Client: The target is ribonuclease P protein component 1 from Euryarchaeota: MSARKILAVLRSGIIGKEVEVLASPDPSLIGVRGEVIDETRKTLKILRGSKAVVLAKENVVLLIDGLRVDGKLLLGRPEERLKKRYRI

The starting minibinder is: SELREFLERQVEKKMKILRKFMRKVKDPDAKLSEDEIEIVSHLIRRLERYLKDLLREEDEDDEERRRKYRRALRALRRMEKLFRRYIRRNQ

Consultant: All structures and effects here are computed, by comparing predicted interfaces, and none is measured.

Client: What is your best estimate for R9P/E36Q, in the binder's first and second helices? The starting design has no reliable placement to show what either residue touches.

Consultant: It weakens binding, by this estimate, so the start remains our reference. The variant has no reliable placement either, leaving no contacts to explain the result, though proline may disturb the helix.

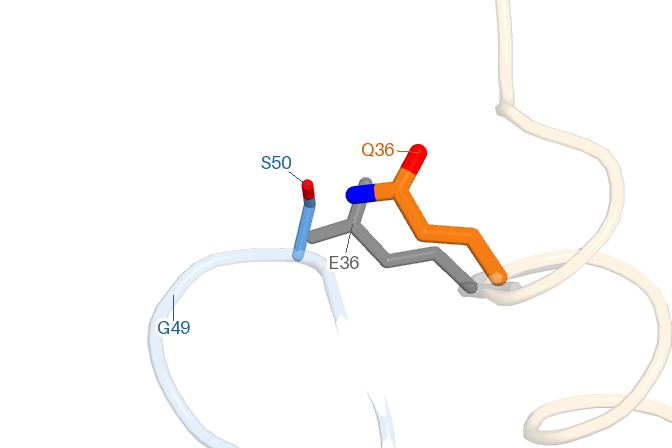
E36Q near target Gly49 and Ser50; close-ups show the old side chain in gray, the new in orange and target residues in blue. Throughout, dashed lines are the polar contacts of just the one model drawn; some don't hold up in repeat predictions, and the text doesn't count them.

Client: Would Q10E/K14R, both in the first helix and again without known contacts, hurt binding?

Consultant: No, it should help greatly, and it becomes the reference. A credible complex appears, with binder Arg14 against target Ile15, and binder Glu10 grazing target Ser12, Gly13, Ile15 and Pro78. Arginine's broad end may cover Ile15 better than lysine does, but the two changes share the credit.

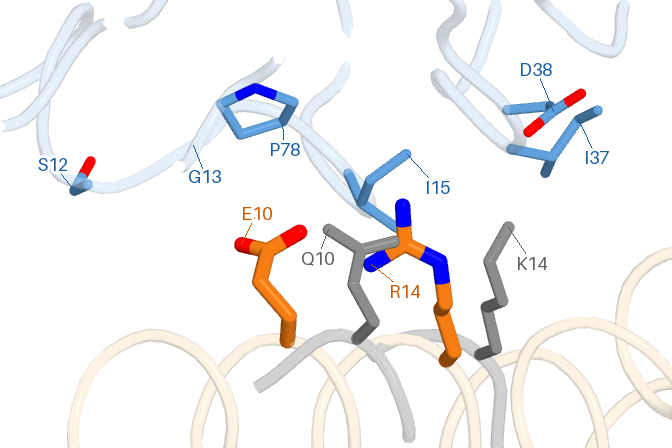
Q10E/K14R with target Ser12, Gly13, Ile15, Ile37, Asp38 and Pro78.

Client: Is H42V harmful or helpful? Binder His42, in the second helix, only brushes target Asp38.

Consultant: Helpful, in the prediction, and we keep it. Val42 rests against Asp38, and binder Asp35 gains contact with target Lys51. A branched nonpolar side chain probably fits this strand's surface more snugly than the histidine ring.

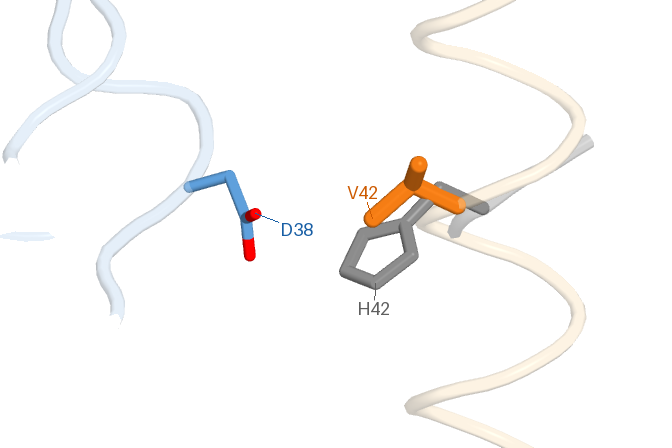
H42V beside target Asp38.

Client: Say whether F6L/E10K/D35S hurts or helps. Binder Phe6 lies against target Ser12, Pro78, Glu79 and Leu82, and Glu10 has its light contacts. Binder Asp35 meets target Lys51 and Ala52, hydrogen-bonding to the latter's backbone.

Consultant: It hurts predicted binding badly, and the binder loses its reliable placement. We discard it. A smaller nonpolar side chain, a reversed charge or a lost hydrogen bond could each be responsible.

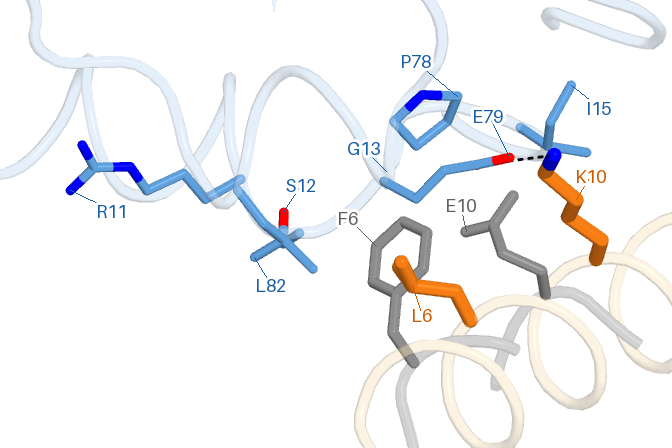
F6L/E10K with target residues including Ser12, Ile15, Pro78, Glu79 and Leu82.

Client: Does E10D/F21L/S33N strengthen, weaken or preserve binding? Besides Glu10, it changes binder Phe21, which leans on target Leu47, and the loop residue Ser33, which hydrogen-bonds to target Ser50's backbone.

Consultant: Preserves it, by this estimate, so the reference stands. Asp10 and Leu21 just graze target Ile15 and Leu47 respectively, while Asn33 keeps the hydrogen bond. Binder Arg14 gains a salt bridge to target Asp38, but binder Lys13 loses its bonds to the backbone of target Ser12 and Gly13. These and other shifts may cancel out.

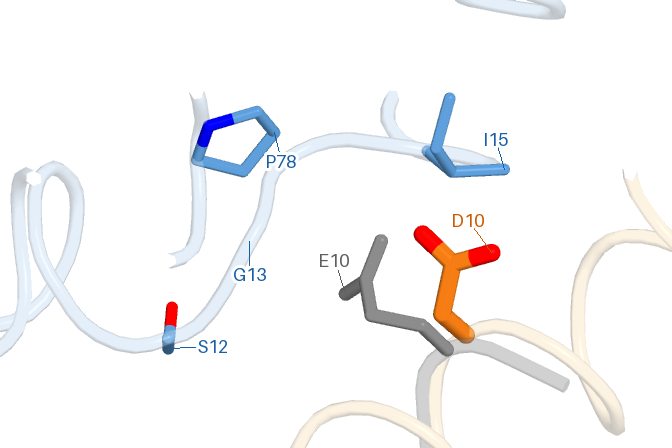
E10D with target Ser12, Gly13, Ile15 and Pro78.

Client: Would V42I hurt? Binder Val42 currently sits against target Asp38.

Consultant: No, it should improve binding, and it is carried forward. Ile42 keeps that contact and also reaches target Lys45. The extra carbon probably covers more of these side chains' stems, a reminder that charged residues offer nonpolar surface too.

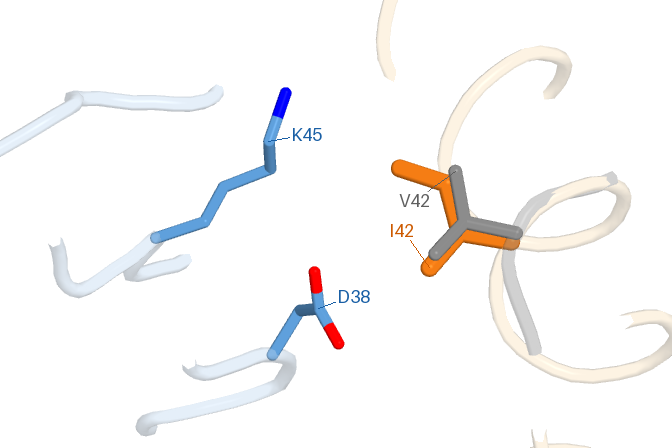
V42I with target Asp38 and Lys45.

Client: Is F6R/K20H/S33Q/I42R harmful or helpful? Binder Phe6 contacts target Pro78, Glu79 and Leu82, and Lys20 brushes target Glu35. Ser33 and Ile42 have the contacts already described.

Consultant: Very harmful, as modelled, with no dependable placement left, so it is dropped. Putting charged arginines at two nonpolar contact positions is a plausible cause, but no single change can be blamed.

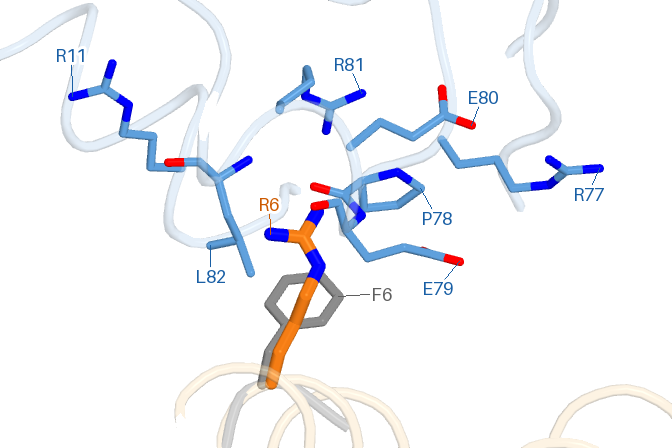
F6R, laid onto the earlier design's pose, with target residues including Pro78, Glu79 and Leu82.

Client: Say whether D61H hurts or helps. Binder Asp61 is in a loop, with no consistent target contact.

Consultant: Neither, in the prediction, and we keep Asp61. Histidine makes no consistent contact either, so the position is probably too remote to matter.

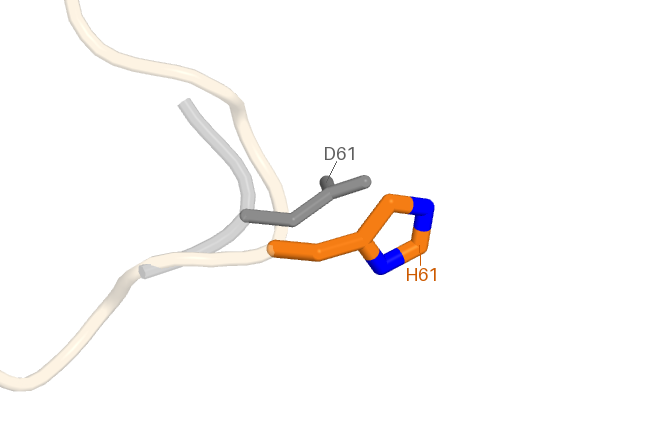
D61H, with no target residue close enough to draw.

Client: What is your estimate for L7Y/K20R/D59A/I87V? Binder Lys20 brushes target Glu35, while Leu7, Asp59 and Ile87 have no lasting contacts.

Consultant: It strengthens binding, by this estimate, and becomes the reference. Tyr7 lies against target Glu79 and Arg20 forms a salt bridge with Glu35, although binder Ile39 loses target Leu47. Ala59 and Val87 remain out of contact. The longer reach at 7 and 20 is the likely benefit, though neither is isolated.

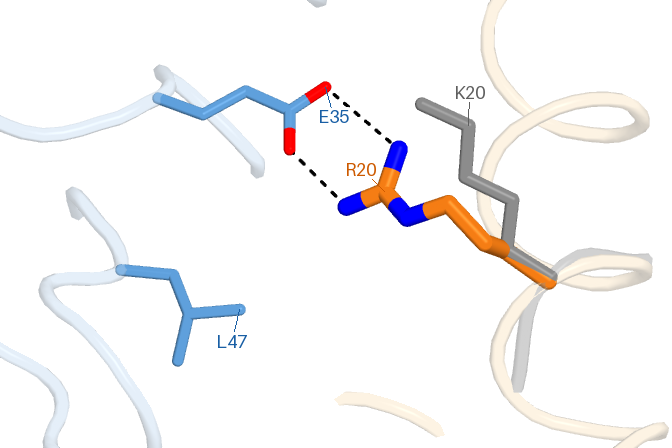
K20R with target Glu35 and Leu47.

Client: Would F21Y hurt? Binder Phe21, in the first helix, rests on target Leu47.

Consultant: Yes, it's predicted to hurt, so Phe21 stays. Tyr21 still meets Leu47, and binder Ile39 regains it, so the contacts don't explain the loss. Perhaps the hydroxyl is poorly accommodated in this nonpolar spot.

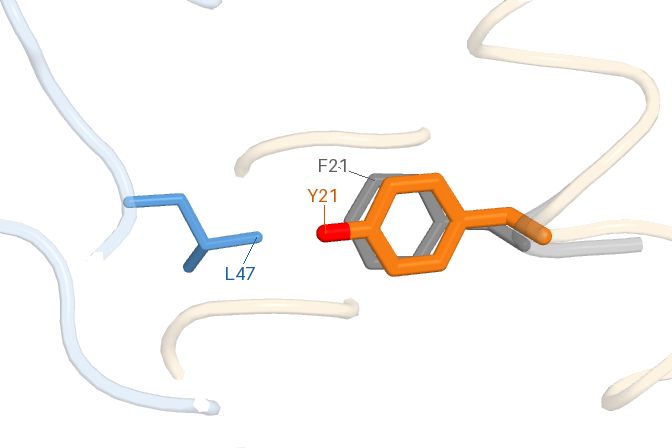
F21Y beside target Leu47.

Client: Is Y7L/R14A harmful or helpful? Binder Tyr7 contacts target Glu79, and Arg14 covers target Ile15.

Consultant: Strongly harmful to the predicted complex, and it is set aside. Neither replacement keeps a target contact. Binder Lys13 also loses its side-on contact with Ile15, and its bond to target Ser12 gives way to one with Ile15's backbone. Earlier references managed with Leu7, so I suspect Arg14 is the greater loss.

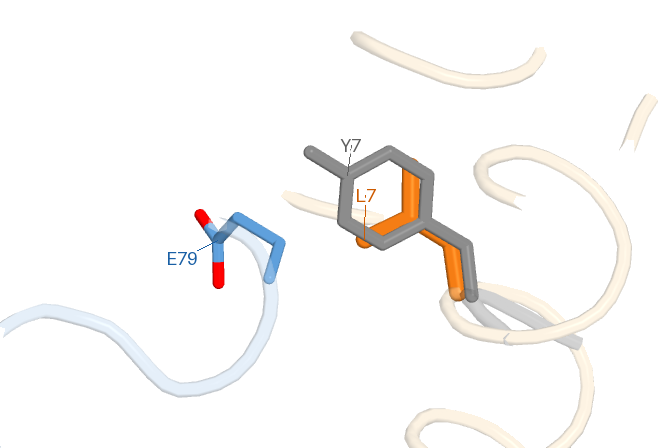
Y7L beside target Glu79.

Client: Say whether R77K hurts or helps. Binder Arg77, in the third helix, has no regular contact with the target.

Consultant: Neither is expected, and the reference is unchanged. Lys77 keeps the charge and also stays clear of the target. Binder Ile39 touches target Leu47 again, without evident benefit.

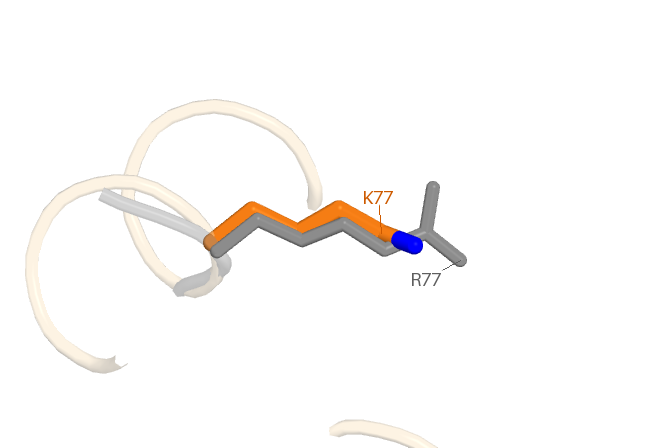
R77K, with no target residue near enough to show.

Client: Does K13Q strengthen, weaken or preserve binding? Binder Lys13 hydrogen-bonds to the backbone of target Ser12 and Gly13 and lies along Ile15.

Consultant: Preserves it, by this estimate, and Lys13 stays. Gln13 keeps the Ile15 contact but loses the bonds. Binder Arg9 now bonds to Ser12's backbone and binder Ile17 meets target Glu35, which may compensate.

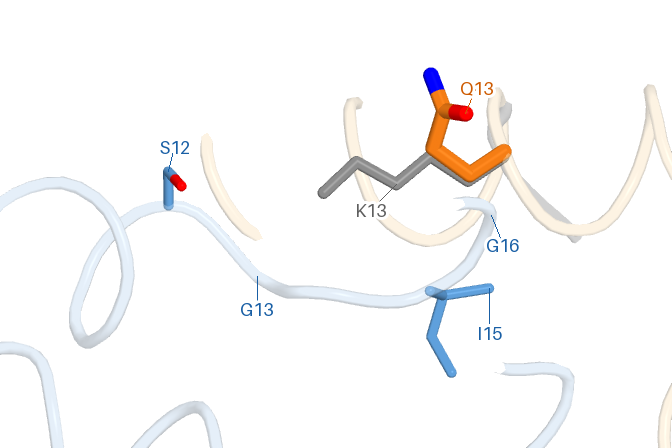
K13Q with target Ser12, Gly13, Ile15 and Gly16.

Client: Would E2P/Y50H/A72S hurt? Binder Glu2 rests on target Leu82, Tyr50 skims target Glu79, and Ala72 has no stable contact.

Consultant: No, likely no real effect, so it isn't adopted. Pro2 only grazes Leu82, and His50 and Ser72 are out of contact, while binder Phe6 picks up target Ser12 and Gly13. The weakened contacts seem peripheral, and proline is often tolerated at a helix's start.

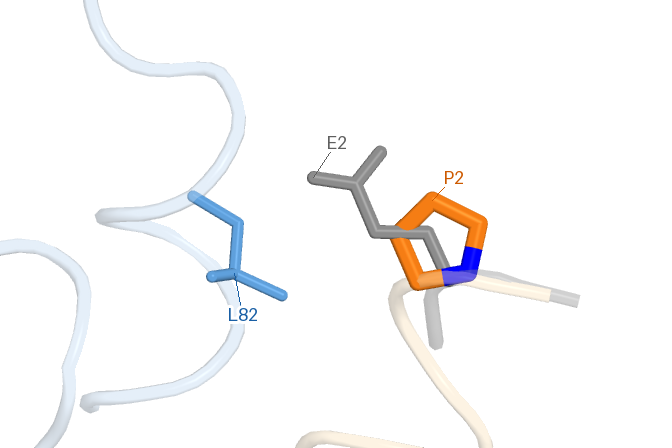
E2P beside target Leu82.

Client: Is F21T harmful or helpful? It replaces the binder ring lying against target Leu47.

Consultant: Harmful, the prediction says, and we retain Phe21. Thr21 loses the contact, and binder Ile39's return to Leu47 doesn't make up for it. Together with the leucine and tyrosine results, this suggests a need for a sizeable, wholly nonpolar side chain.

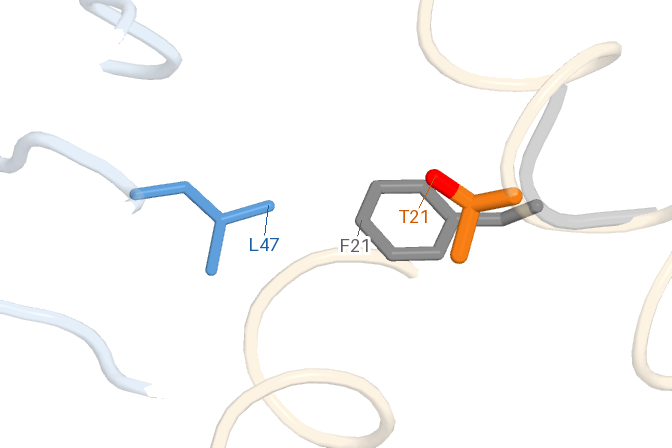
F21T beside target Leu47.

Client: Say whether F6M/E38D/I39L hurts or helps. Binder Phe6 contacts target Pro78, Glu79 and Leu82. In the second helix, binder Glu38 forms a salt bridge with target Lys45, and Ile39 touches target Ile37.

Consultant: It helps predicted binding and becomes the reference. Met6 keeps the same partners, and binder Asp38 loses the bridge. Leu39 spreads across target Ile37, Lys45, Leu47 and Ala52, while binder Leu43 gains Ile37 and Ser33 settles against target Ser50. Leucine's fit to this largely nonpolar patch may outweigh the lost bridge, but the changes aren't separated.

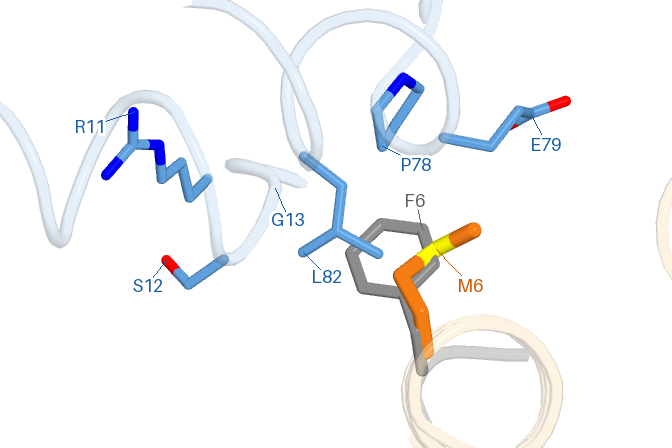
F6M with target residues including Pro78, Glu79 and Leu82.

Client: What is your estimate for S33I? Binder Ser33 sits against target Ser50 and hydrogen-bonds to its backbone.

Consultant: It weakens binding, by this estimate, so Ser33 remains. Ile33 touches Ser50, but its side chain cannot hydrogen-bond, and a new bond from binder Glu36 to Ser50 doesn't rescue it. The backbone bond probably matters, since the tolerated Asn33 variant kept it.

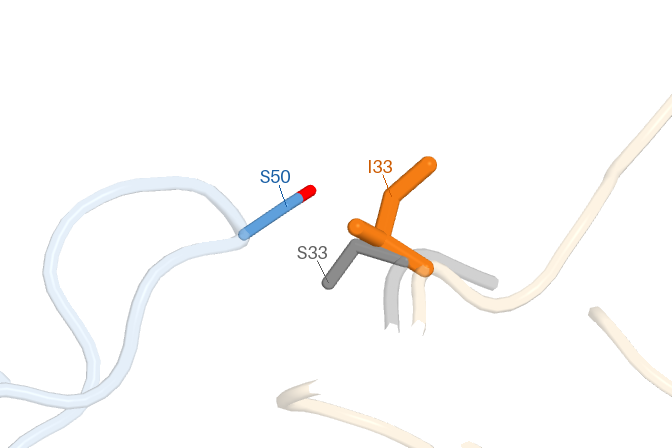
S33I beside target Ser50.

Client: Would L3V hurt? Binder Leu3, early in the first helix, lightly touches target Glu79 and Leu82.

Consultant: No, likely no real effect, and the reference holds. Val3 loses those touches, and binder Ser33 no longer presses against target Ser50. These contacts probably contribute little.

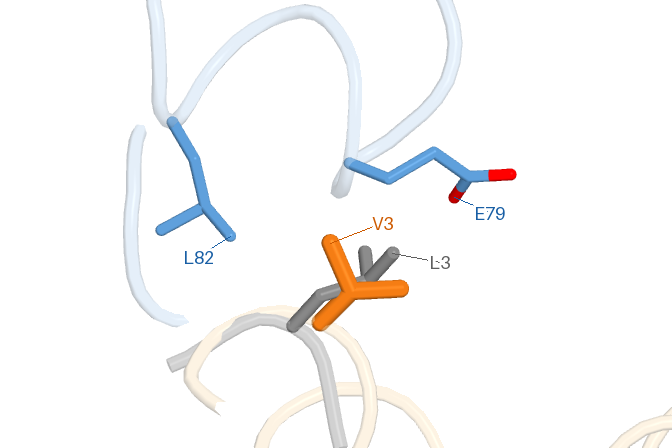
L3V with target Glu79 and Leu82.

Client: Which design is best overall?

Consultant: The reference that follows F6M/E38D/I39L. It has a confidently modelled interface and is predicted to bind far better than the start. Its sequence is: SELREMYEREVEKRMKILRRFMRKVKDPDAKLSEDEIDLVSILIRRLERYLKDLLREEAEDDEERRRKYRRALRALRRMEKLFRRYVRRNQ

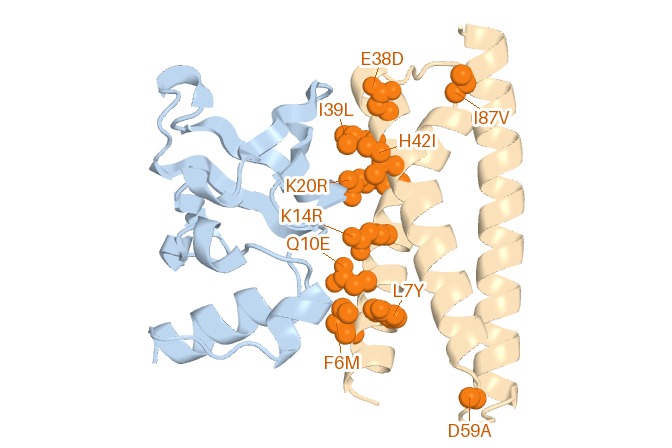
The final complex, with the target pale blue, the binder pale orange and side chains that differ from the start as orange spheres.

Client: What does this target want from a binder?

Consultant: The predictions favor two helices with well-fitted nonpolar contacts, supported by polar ones. On the binder's first helix, that means methionine or phenylalanine at 6 against target Pro78, Glu79 and Leu82, arginine at 14 over target Ile15, and phenylalanine at 21 on target Leu47. Tyr7 and Arg20, reaching target Glu79 and Glu35, also look useful, as does an acidic residue at 10, though these come from combined changes.

The binder's loop favors a small hydrogen-bonding residue at 33 for target Ser50's backbone. Its second helix favors Leu39 on the patch around target Ile37 and Leu47, and Ile42 against target Asp38 and Lys45. Binder Asp35 adds a bond to target Ala52's backbone, and binder Arg46 a salt bridge to target Asp38.

The predictions argue against tyrosine or threonine at 21 and isoleucine at 33. Less certainly, they warn against alanine at 14, lysine at 10, arginine at 6 or 42, and proline in the middle of the first helix.